Interviewer: The target is gamma-glutamylcyclotransferase from Orbiculariae, possibly one domain of it.
Target sequence: MSFLYFAYGSNMLTQRMHINCPSALFKCIGELKDFRLSSTDFAHTWKGGVATILESKNDSVCGVVWEISKDHEEKLDIQEKGYQPLILPIETELFGKLDCKVYQKLVPKEEIDLVSYIYKKVCVQGAKEHGLPLQYIKKLEAIQDNNYKGPIEVPIKIDF
Starting minibinder sequence: MSLAERVRRLISRDSEAVMELALRAVDRGLELVARGSSSSDSSSSEEELSELFRELNEALILMRKYGVPFSPEFAEAYYELDSYEGGDV

Computed backbone of the complex, before any changes:
């Protein structure tokens, strides 16, 4: 048995996704309508803010739809402490609307915390790896970061 | 009895007790984080932290559903805990 998961942050990168969910298989890219990307709560793991989504009419968030074994759902929930799981419709070119598990920050701060350079680089690399729209990738690259380039506590290898 | 079960029993009748339970859970989490950074027994603390967060998330979802506002003291402690243990999506 499997479930669908929509990733819009560091979990877009296969290397990151597979740390706790090695069963994750890329299904397609998708778009979450009427939300916008934000970064807020500082994470010591990344030395900067981390991604969330906020309701925002006429905005959208692009990301990766993963198909994951149910056996790994608990591990993913544990990885994503501080977020609430939701089921939201993701628009896809190949499959129409898919109901996917999506994480939104459970108690987000109002103030923006800048992502670290390394966190942004991971998100951009994941977006490029799966072929998100070029205009959206440019939008990610334009996000202001705090210039922190490492080290980080997540066991991934990223060449600068 | 789990934190989430305690919150479920109280949520409609005693929001102050619910907030106190939530704050105690967060304070325990911060205590575990402190032990993990300075103790050789970090794997035991990590397991307890994982269970604590599972319980806390369930409780917080209920509190949000029932409109229980977060006290400033709770919010401050929670954001500190989240900074050490939160995810990255």
């Amino acid at each position: 048995m499997s479930f669908l998961y929509f990733a819009y942050g560091s979990n877009m990168l296969t290397q990151r996704m597979h740390i706790n969910c090695p069963s994750a298989l890329f299904k397609c890219i998708g778009e979450l309508k009427d939300f916008r990307l934000s970064s807020t709560d500082f994470a010591h793991t990344w030395k900067g803010g981390v991604a969330t989504i906020l309701e925002s009419k006429n905005d959208s968030v692009c990301g990766v739809v993963w198909e994951i074994s149910k056996d790994h759902e608990e591990k993913l929930d544990i990885q994503e402490k501080g977020y609430q799981p939701l089921i939201l419709p993701i628009e896809t070119e190949l499959f129409g609307k898919l109901d996917c598990k999506v994480y939104q920050k459970l108690v987000p701060k109002e103030e923006i915390d800048l992502v670290s350079y390394i966190y942004k680089k991971v998100c951009v690399q994941g977006a490029k790896e799966h072929g998100l729209p070029l205009q959206y990738i440019k939008k990610l690259e334009a996000i202001q970061d705090n210039n922190y380039k490492g080290p980080i506590e997540v066991p991934i290898k990223i060449d600068f | 009895m789990s934190l989430a079960e305690r919150v479920r029993r109280l949520i409609s009748r005693d929001s102050e007790a619910v907030m106190e339970l939530a704050l105690r859970a967060v304070d325990r989490g911060l205590e575990l984080v402190a032990r993990g950074s300075s103790s050789s027994d970090s794997s035991s603390s990590e397991e307890e932290l994982s269970e604590l967060f599972r319980e806390l998330n369930e409780a917080l979802i209920l509190m949000r559903k029932y409109g229980v506002p977060f006290s400033p003291e709770f919010a401050e402690a929670y954001y500190e805990l989240d900074s050490y243990e939160g995810g990255d999506v």
Every structure and every outcome discussed here is computed; no experiment has tested any of them. The first step pairs F53L with L60F, both in the binder's helix 3. How would you characterise the predicted binding outcome?

Designer: In the starting design, which is our first reference, F53 lies against the target's K81 and L60 against its L106. The predicted outcome is severely impaired binding, so the reference stays as it is. The model no longer places either new side chain with confidence, so there are no new contacts to read. One possible reason is size: F60 is bulkier than the leucine that fitted beside L106. The pair doesn't show which edit does the harm.

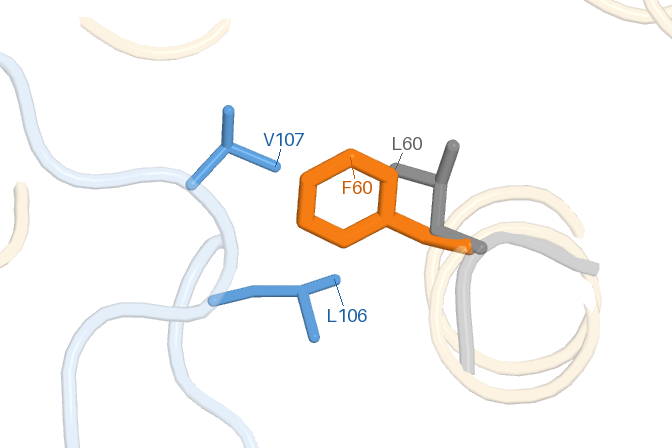
L60F in the binder, with the old side chain in gray, the new one in orange and the target's L106 and V107 in blue, laid onto the earlier design's pose. These views use one predicted model apiece and draw its polar contacts as dashes; some don't hold up in repeat predictions, and the text doesn't count them.

Interviewer: The next step moves to helix 4 of the binder, with D82S and Y84F. If I were deciding whether to order this variant, is its predicted binding better or worse than the reference's?

Designer: D82 forms a salt bridge with the target's K105 but also sits near D41, a like charge. Y84 rests on the target's H44. The prediction is neither better nor worse; binding is about the same, and the edits aren't carried forward. S82 has only a slight contact with D41, while F84 still covers H44. Losing the salt bridge may be offset by losing the repulsion from D41, and F84 keeps the aromatic ring.

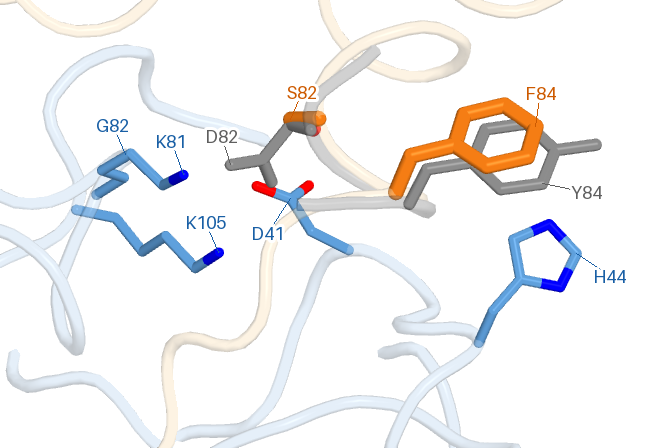
D82S and Y84F in the binder, with the target's D41, H44, K81, G82 and K105.

Interviewer: Back in helix 3, F53S and R54S are made together. Are they predicted to weaken or strengthen binding to the target?

Designer: F53 lies on the target's K81, and R54 only grazes E74 and I78. The pair is predicted to strengthen binding, and it becomes the new reference. S53 still meets K81, and S54 lightly touches I78 and K81. Nearby, the side chain of the binder's N57 now hydrogen-bonds to the backbone of the target's G82 and Y83, and D88 gains a backbone-to-backbone bond with S10. Perhaps the smaller side chains leave N57 more room, though the two edits can't be separated.

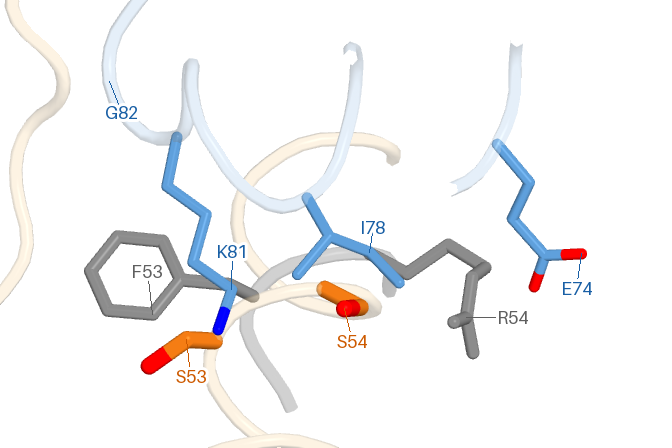
F53S and R54S in the binder, with the target's E74, I78, K81 and G82.

Interviewer: On that updated reference, R64D in helix 3 is joined by G87E in the C-terminal tail. How would you characterise the predicted binding outcome?

Designer: R64 lies along the target's Q84 and L106, and its side chain hydrogen-bonds to the backbone of K105 and L106. G87 shares a backbone-to-backbone bond with K81. The model predicts badly impaired binding, and the reference is kept. D64 holds no lasting contact with the target. E87 forms a salt bridge with R16 and lies on Q79, but the binder's D88 loses its own salt bridge with R16. The new acid may compete with D88 for that arginine, while D64 is shorter than the residue it replaces.

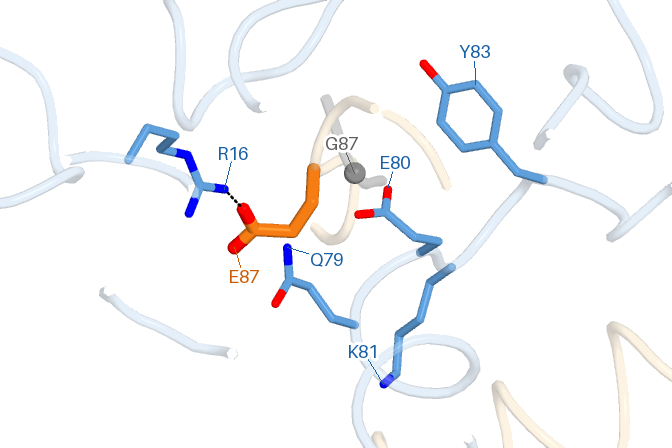
G87E in the binder, with the target's R16, Q79, E80, K81 and Y83.

Interviewer: Still in helix 3, the next variant carries L60I and R64K. Is its predicted binding better or worse than the reference's?

Designer: L60 sits against the target's L106. R64 has the contacts just described: Q84, L106 and the backbone of K105. Neither; predicted binding is about the same, so the reference doesn't change. I60 still covers L106, and K64 keeps a side-chain hydrogen bond to the L106 backbone. Both edits preserve the basic character of the side chain, greasy at 60 and positively charged at 64, which may be why little changes.

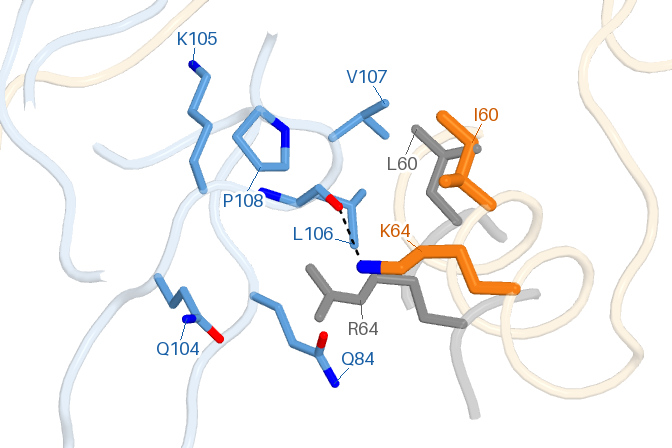
L60I and R64K in the binder, with the target's Q84, Q104, K105, L106, V107 and P108.

Interviewer: Now the tail again, with G87N and D88A. Are these edits predicted to weaken or strengthen binding?

Designer: G87 bonds backbone to backbone with the target's K81. D88 is much busier: its side chain reaches S10, W46 and Q79 and makes a salt bridge with R16, while its backbone bonds to S10, E80 and Y119. The prediction is that they weaken binding, and the reference stands. N87 makes only light contacts. A88 keeps backbone bonds to S10 and E80 and lies near W46, V50 and Y119, but its side chain can't form the lost polar bonds or the salt bridge. That is a likely cause, although N87 may contribute.

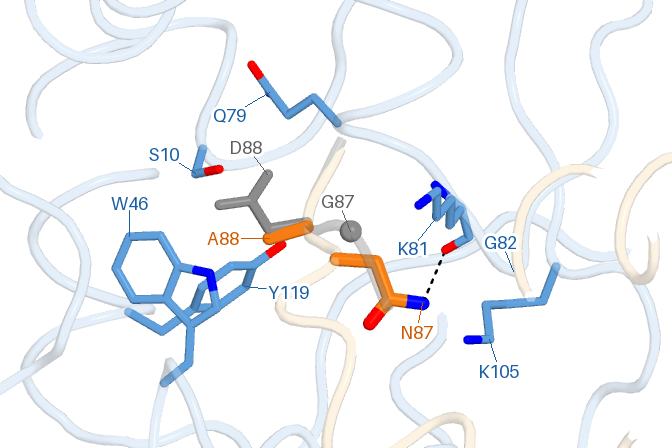
G87N and D88A in the binder, with the target's S10, W46, Q79, K81, G82, K105 and Y119.

Interviewer: The next step combines R64K with Y79R in helix 4. How would you characterise its predicted binding outcome?

Designer: R64 still has its contacts with Q84, L106 and the backbone of K105. Y79 covers the target's V107, P108 and K109, and its side chain bonds to the P108 backbone. The predicted outcome is improved binding, and both edits enter the reference. K64 keeps Q84, L106 and the L106 backbone bond; R79 contacts only K109. The binder's E85 also gains a salt bridge with the target's K81. The direct contacts at 79 shrink, so they don't explain the gain.

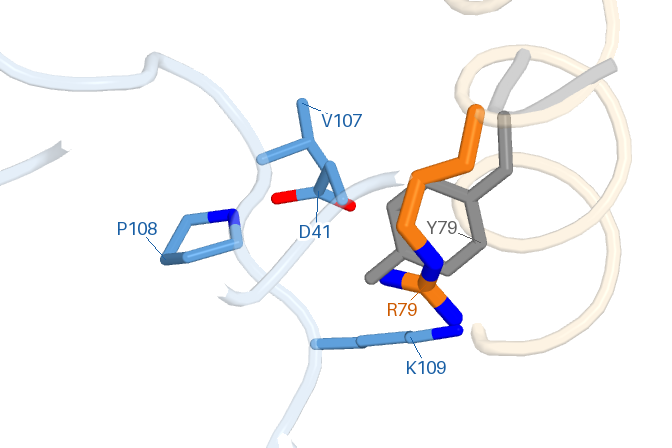
Y79R in the binder, with the target's D41, V107, P108 and K109.

Interviewer: From this new reference, N57F in helix 3 is paired with V89I at the end of the tail. If I were choosing whether to order it, is its predicted binding better or worse?

Designer: N57 lies on the target's K81, and its side chain bonds to the backbone of G82 and Y83. V89 nestles among Y8, A51, Y83 and Y103, with backbone bonds to Y5, G9 and E80. Worse; binding is predicted to drop sharply, and the reference is unchanged. F57 spreads over K81, G82, Y83 and L106, while I89 shifts its backbone bonds to S10 and Y119. F57 has no polar group to replace N57's hydrogen bonds, a plausible cost, but I89 could share the blame.

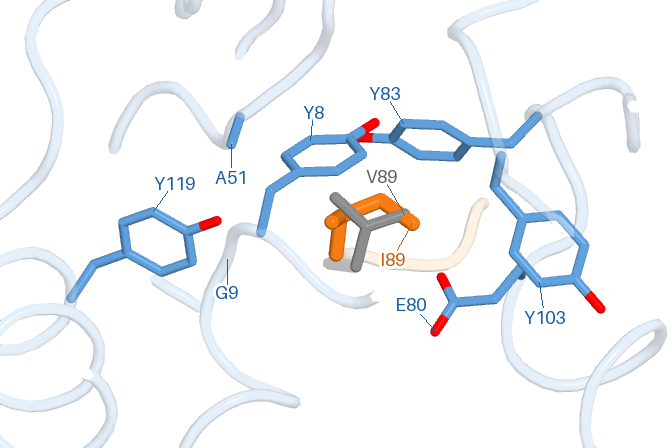
V89I in the binder, with the target's Y8, G9, A51, E80, Y83, Y103 and Y119.

Interviewer: In helix 4, D82K and Y84R come together. Are they predicted to weaken or strengthen binding to the target?

Designer: D82 forms its salt bridge with the target's K105, and Y84 rests on H44. They are predicted to weaken binding greatly, so neither is kept. K82 now lies on the target's G82, and R84 only skims H44. The neighbouring S83 loses its contact with F42 and its side-chain bond to H44. K82 puts a positive charge where D82 had paired with K105, which may hurt more than simply removing the acid, as D82S did.

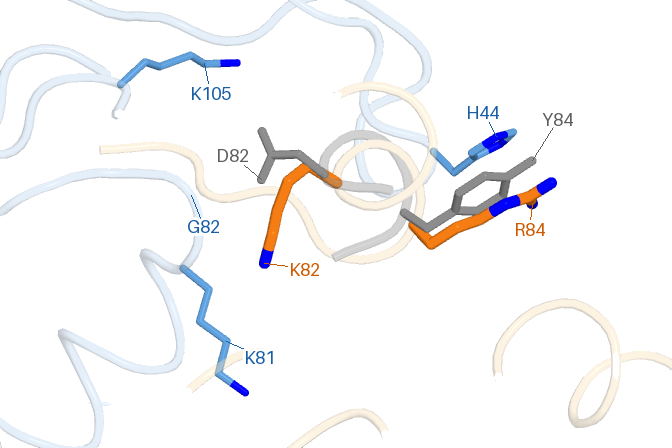
D82K and Y84R in the binder, with the target's H44, K81, G82 and K105.

Interviewer: The next variant has R79E and Y84F. How would you characterise the predicted binding outcome?

Designer: R79 lies on the target's K109, and Y84 on H44. Predicted binding is strongly impaired, and the reference holds. E79 gains a salt bridge with K109 and touches V107, but it also sits close to D41. F84 makes only light contact with F42, A43 and H44. Repulsion between E79 and D41 may outweigh the new salt bridge, though the contacts alone don't settle it.

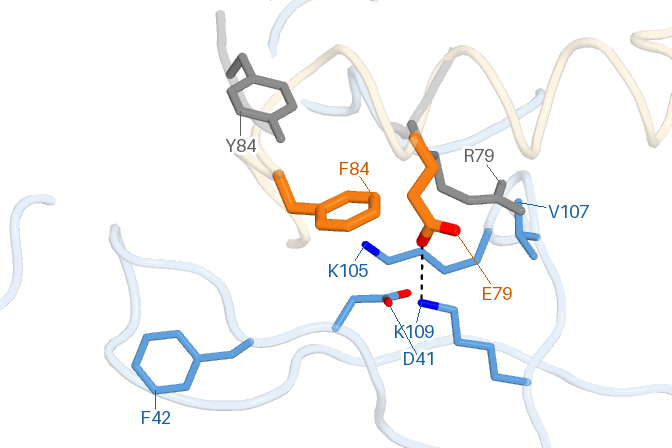
R79E and Y84F in the binder, with the target's D41, F42, K105, V107 and K109, the old binder laid onto the new pose.

Interviewer: Next, S45I and N57T, both in helix 3. Is this variant's predicted binding better or worse than the reference's?

Designer: S45 has no lasting contact with the target. N57 lies on K81 and bonds through its side chain to the backbone of G82 and Y83. Better; binding is predicted to improve, and both edits join the reference. I45 still doesn't touch the target. T57 keeps the bond to the G82 backbone but loses the one to Y83. T57 is small and still polar, which may make it acceptable there, but the contacts don't explain the improvement.

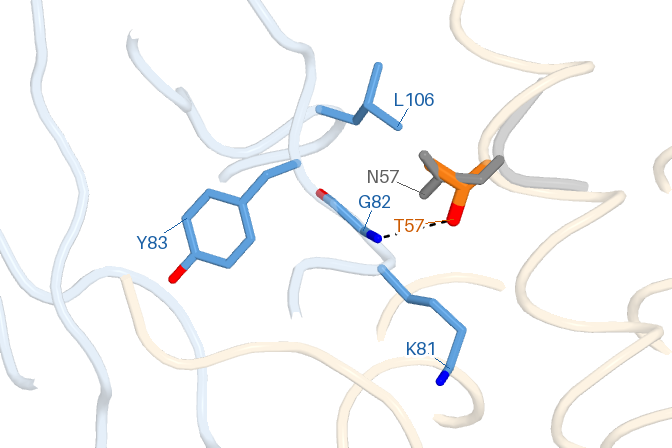
N57T in the binder, with the target's K81, G82, Y83 and L106.

Interviewer: On the updated reference, R79A is tried with Y84F. Are they predicted to weaken or strengthen binding?

Designer: R79 now reaches V107 and K109, with a side-chain bond to the V107 backbone. Y84 lies on H44. The pair is predicted to weaken binding, so the reference remains. A79 only brushes D41 and K109, whereas F84 still covers H44. The short A79 side chain can't make R79's hydrogen bond, which is the likelier loss.

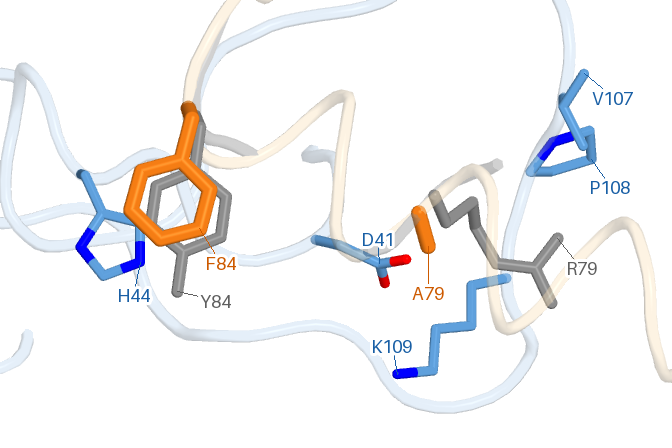
R79A and Y84F in the binder, with the target's D41, H44, V107, P108 and K109.

Interviewer: Y84K and E85Y are neighbours in helix 4. How would you characterise their predicted binding outcome?

Designer: Y84 rests on the target's H44, and E85 on K81. The model predicts heavily impaired binding, and neither edit is kept. K84 touches and hydrogen-bonds to H44, yet Y85 has little contact with K81. S83 loses F42 and its side-chain bond to H44, and D88 loses its side-chain bond to S10. K84 lacks the aromatic ring, and Y85 lacks the negative charge facing K81; either could matter.

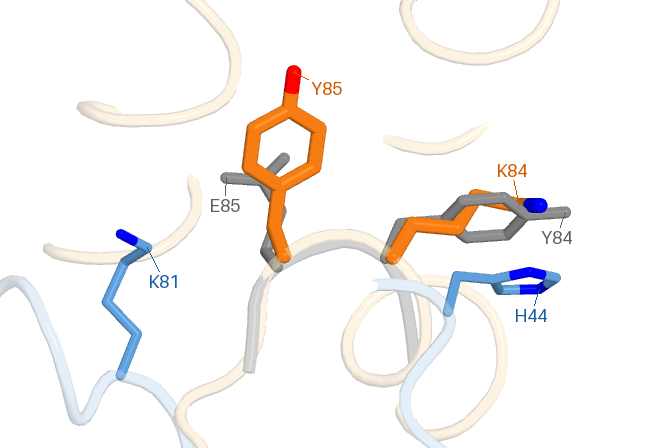
Y84K and E85Y in the binder, with the target's H44 and K81.

Interviewer: The next step joins K64R and R79A. Is the predicted binding better or worse than the reference's?

Designer: K64 lies on the target's L106 and bonds to its backbone; R79 does the same with V107 and also contacts K109. Worse; binding is predicted to drop, and the reference stays. R64 bonds to Q84 and Q104 instead, while A79 keeps only K109. Losing R79's longer, polar side chain is again a reasonable suspect, but K64R isn't tested alone.

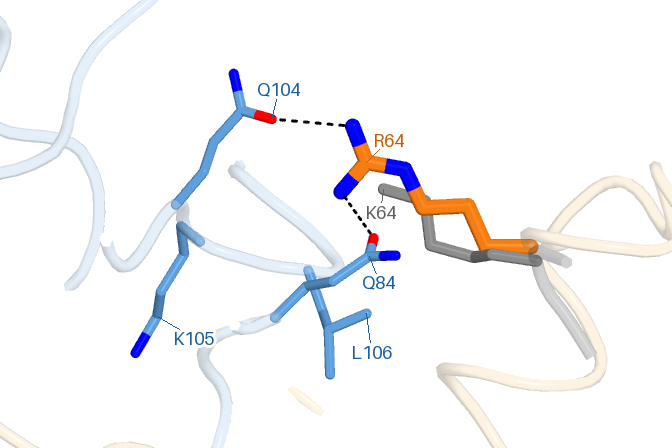
K64R in the binder, with the target's Q84, Q104, K105 and L106.

Interviewer: And Y78Q with S83D, in helix 4: are they predicted to weaken or strengthen binding?

Designer: Y78 lies against the target's V107. S83 touches F42 and bonds to H44 through both backbone and side chain. They are predicted to weaken binding drastically, and the reference is retained. The model gives neither new residue a confident placement, so contacts can't explain the drop. Q78 lacks an aromatic ring and D83 adds a charge; either might be unwelcome.

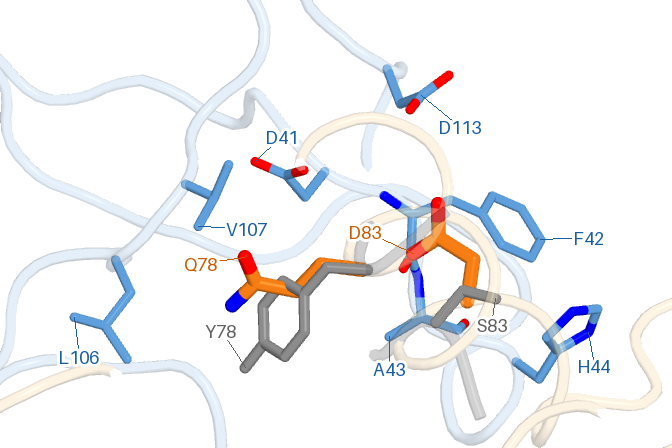
Y78Q and S83D in the binder, with the target's D41, F42, A43, H44, L106, V107 and D113, laid onto the earlier design's pose.

Interviewer: Which design is the overall best?

Designer: The reference set by S45I and N57T, which also carries F53S, R54S, R64K and Y79R. Its binding is predicted to be far stronger than the starting design's.
Final binder sequence: MSLAERVRRLISRDSEAVMELALRAVDRGLELVARGSSSSDSSSIEEELSELSSELTEALILMKKYGVPFSPEFAEAYRELDSYEGGDV

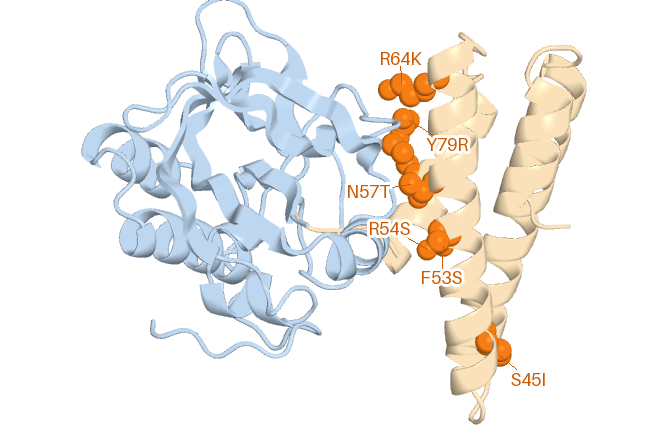
The whole final complex, with the target in pale blue, the binder in pale orange and the side chains that differ from the start as orange spheres.

Interviewer: What does this target want from a binder?

Designer: The predictions favor a tail that settles among the target's S10, R16, W46 and E80. Keep an acid at binder position 88 for R16 and the polar groups around it, G at 87, and V at 89. As everywhere in this series, the evidence comes from paired edits, so each one's share is uncertain.

In helix 4, keep an aromatic at 84 over H44; F looks tolerable, while the variants with K or R are predicted to fare much worse. Keep Y78 beside V107 and S83 beside F42 and H44. At 82, avoid a positive charge near K105; D or S looks acceptable. At 79, R is favored over A or E, and an acid there sits too near D41 for comfort.

In helix 3, use a small polar residue at 53 and at 57, and avoid a bulky aromatic at 57. Keep a greasy L or I at 60 against L106, and a long, positively charged side chain at 64, not D. The gain with I45 remains unexplained, so it makes a poor general rule.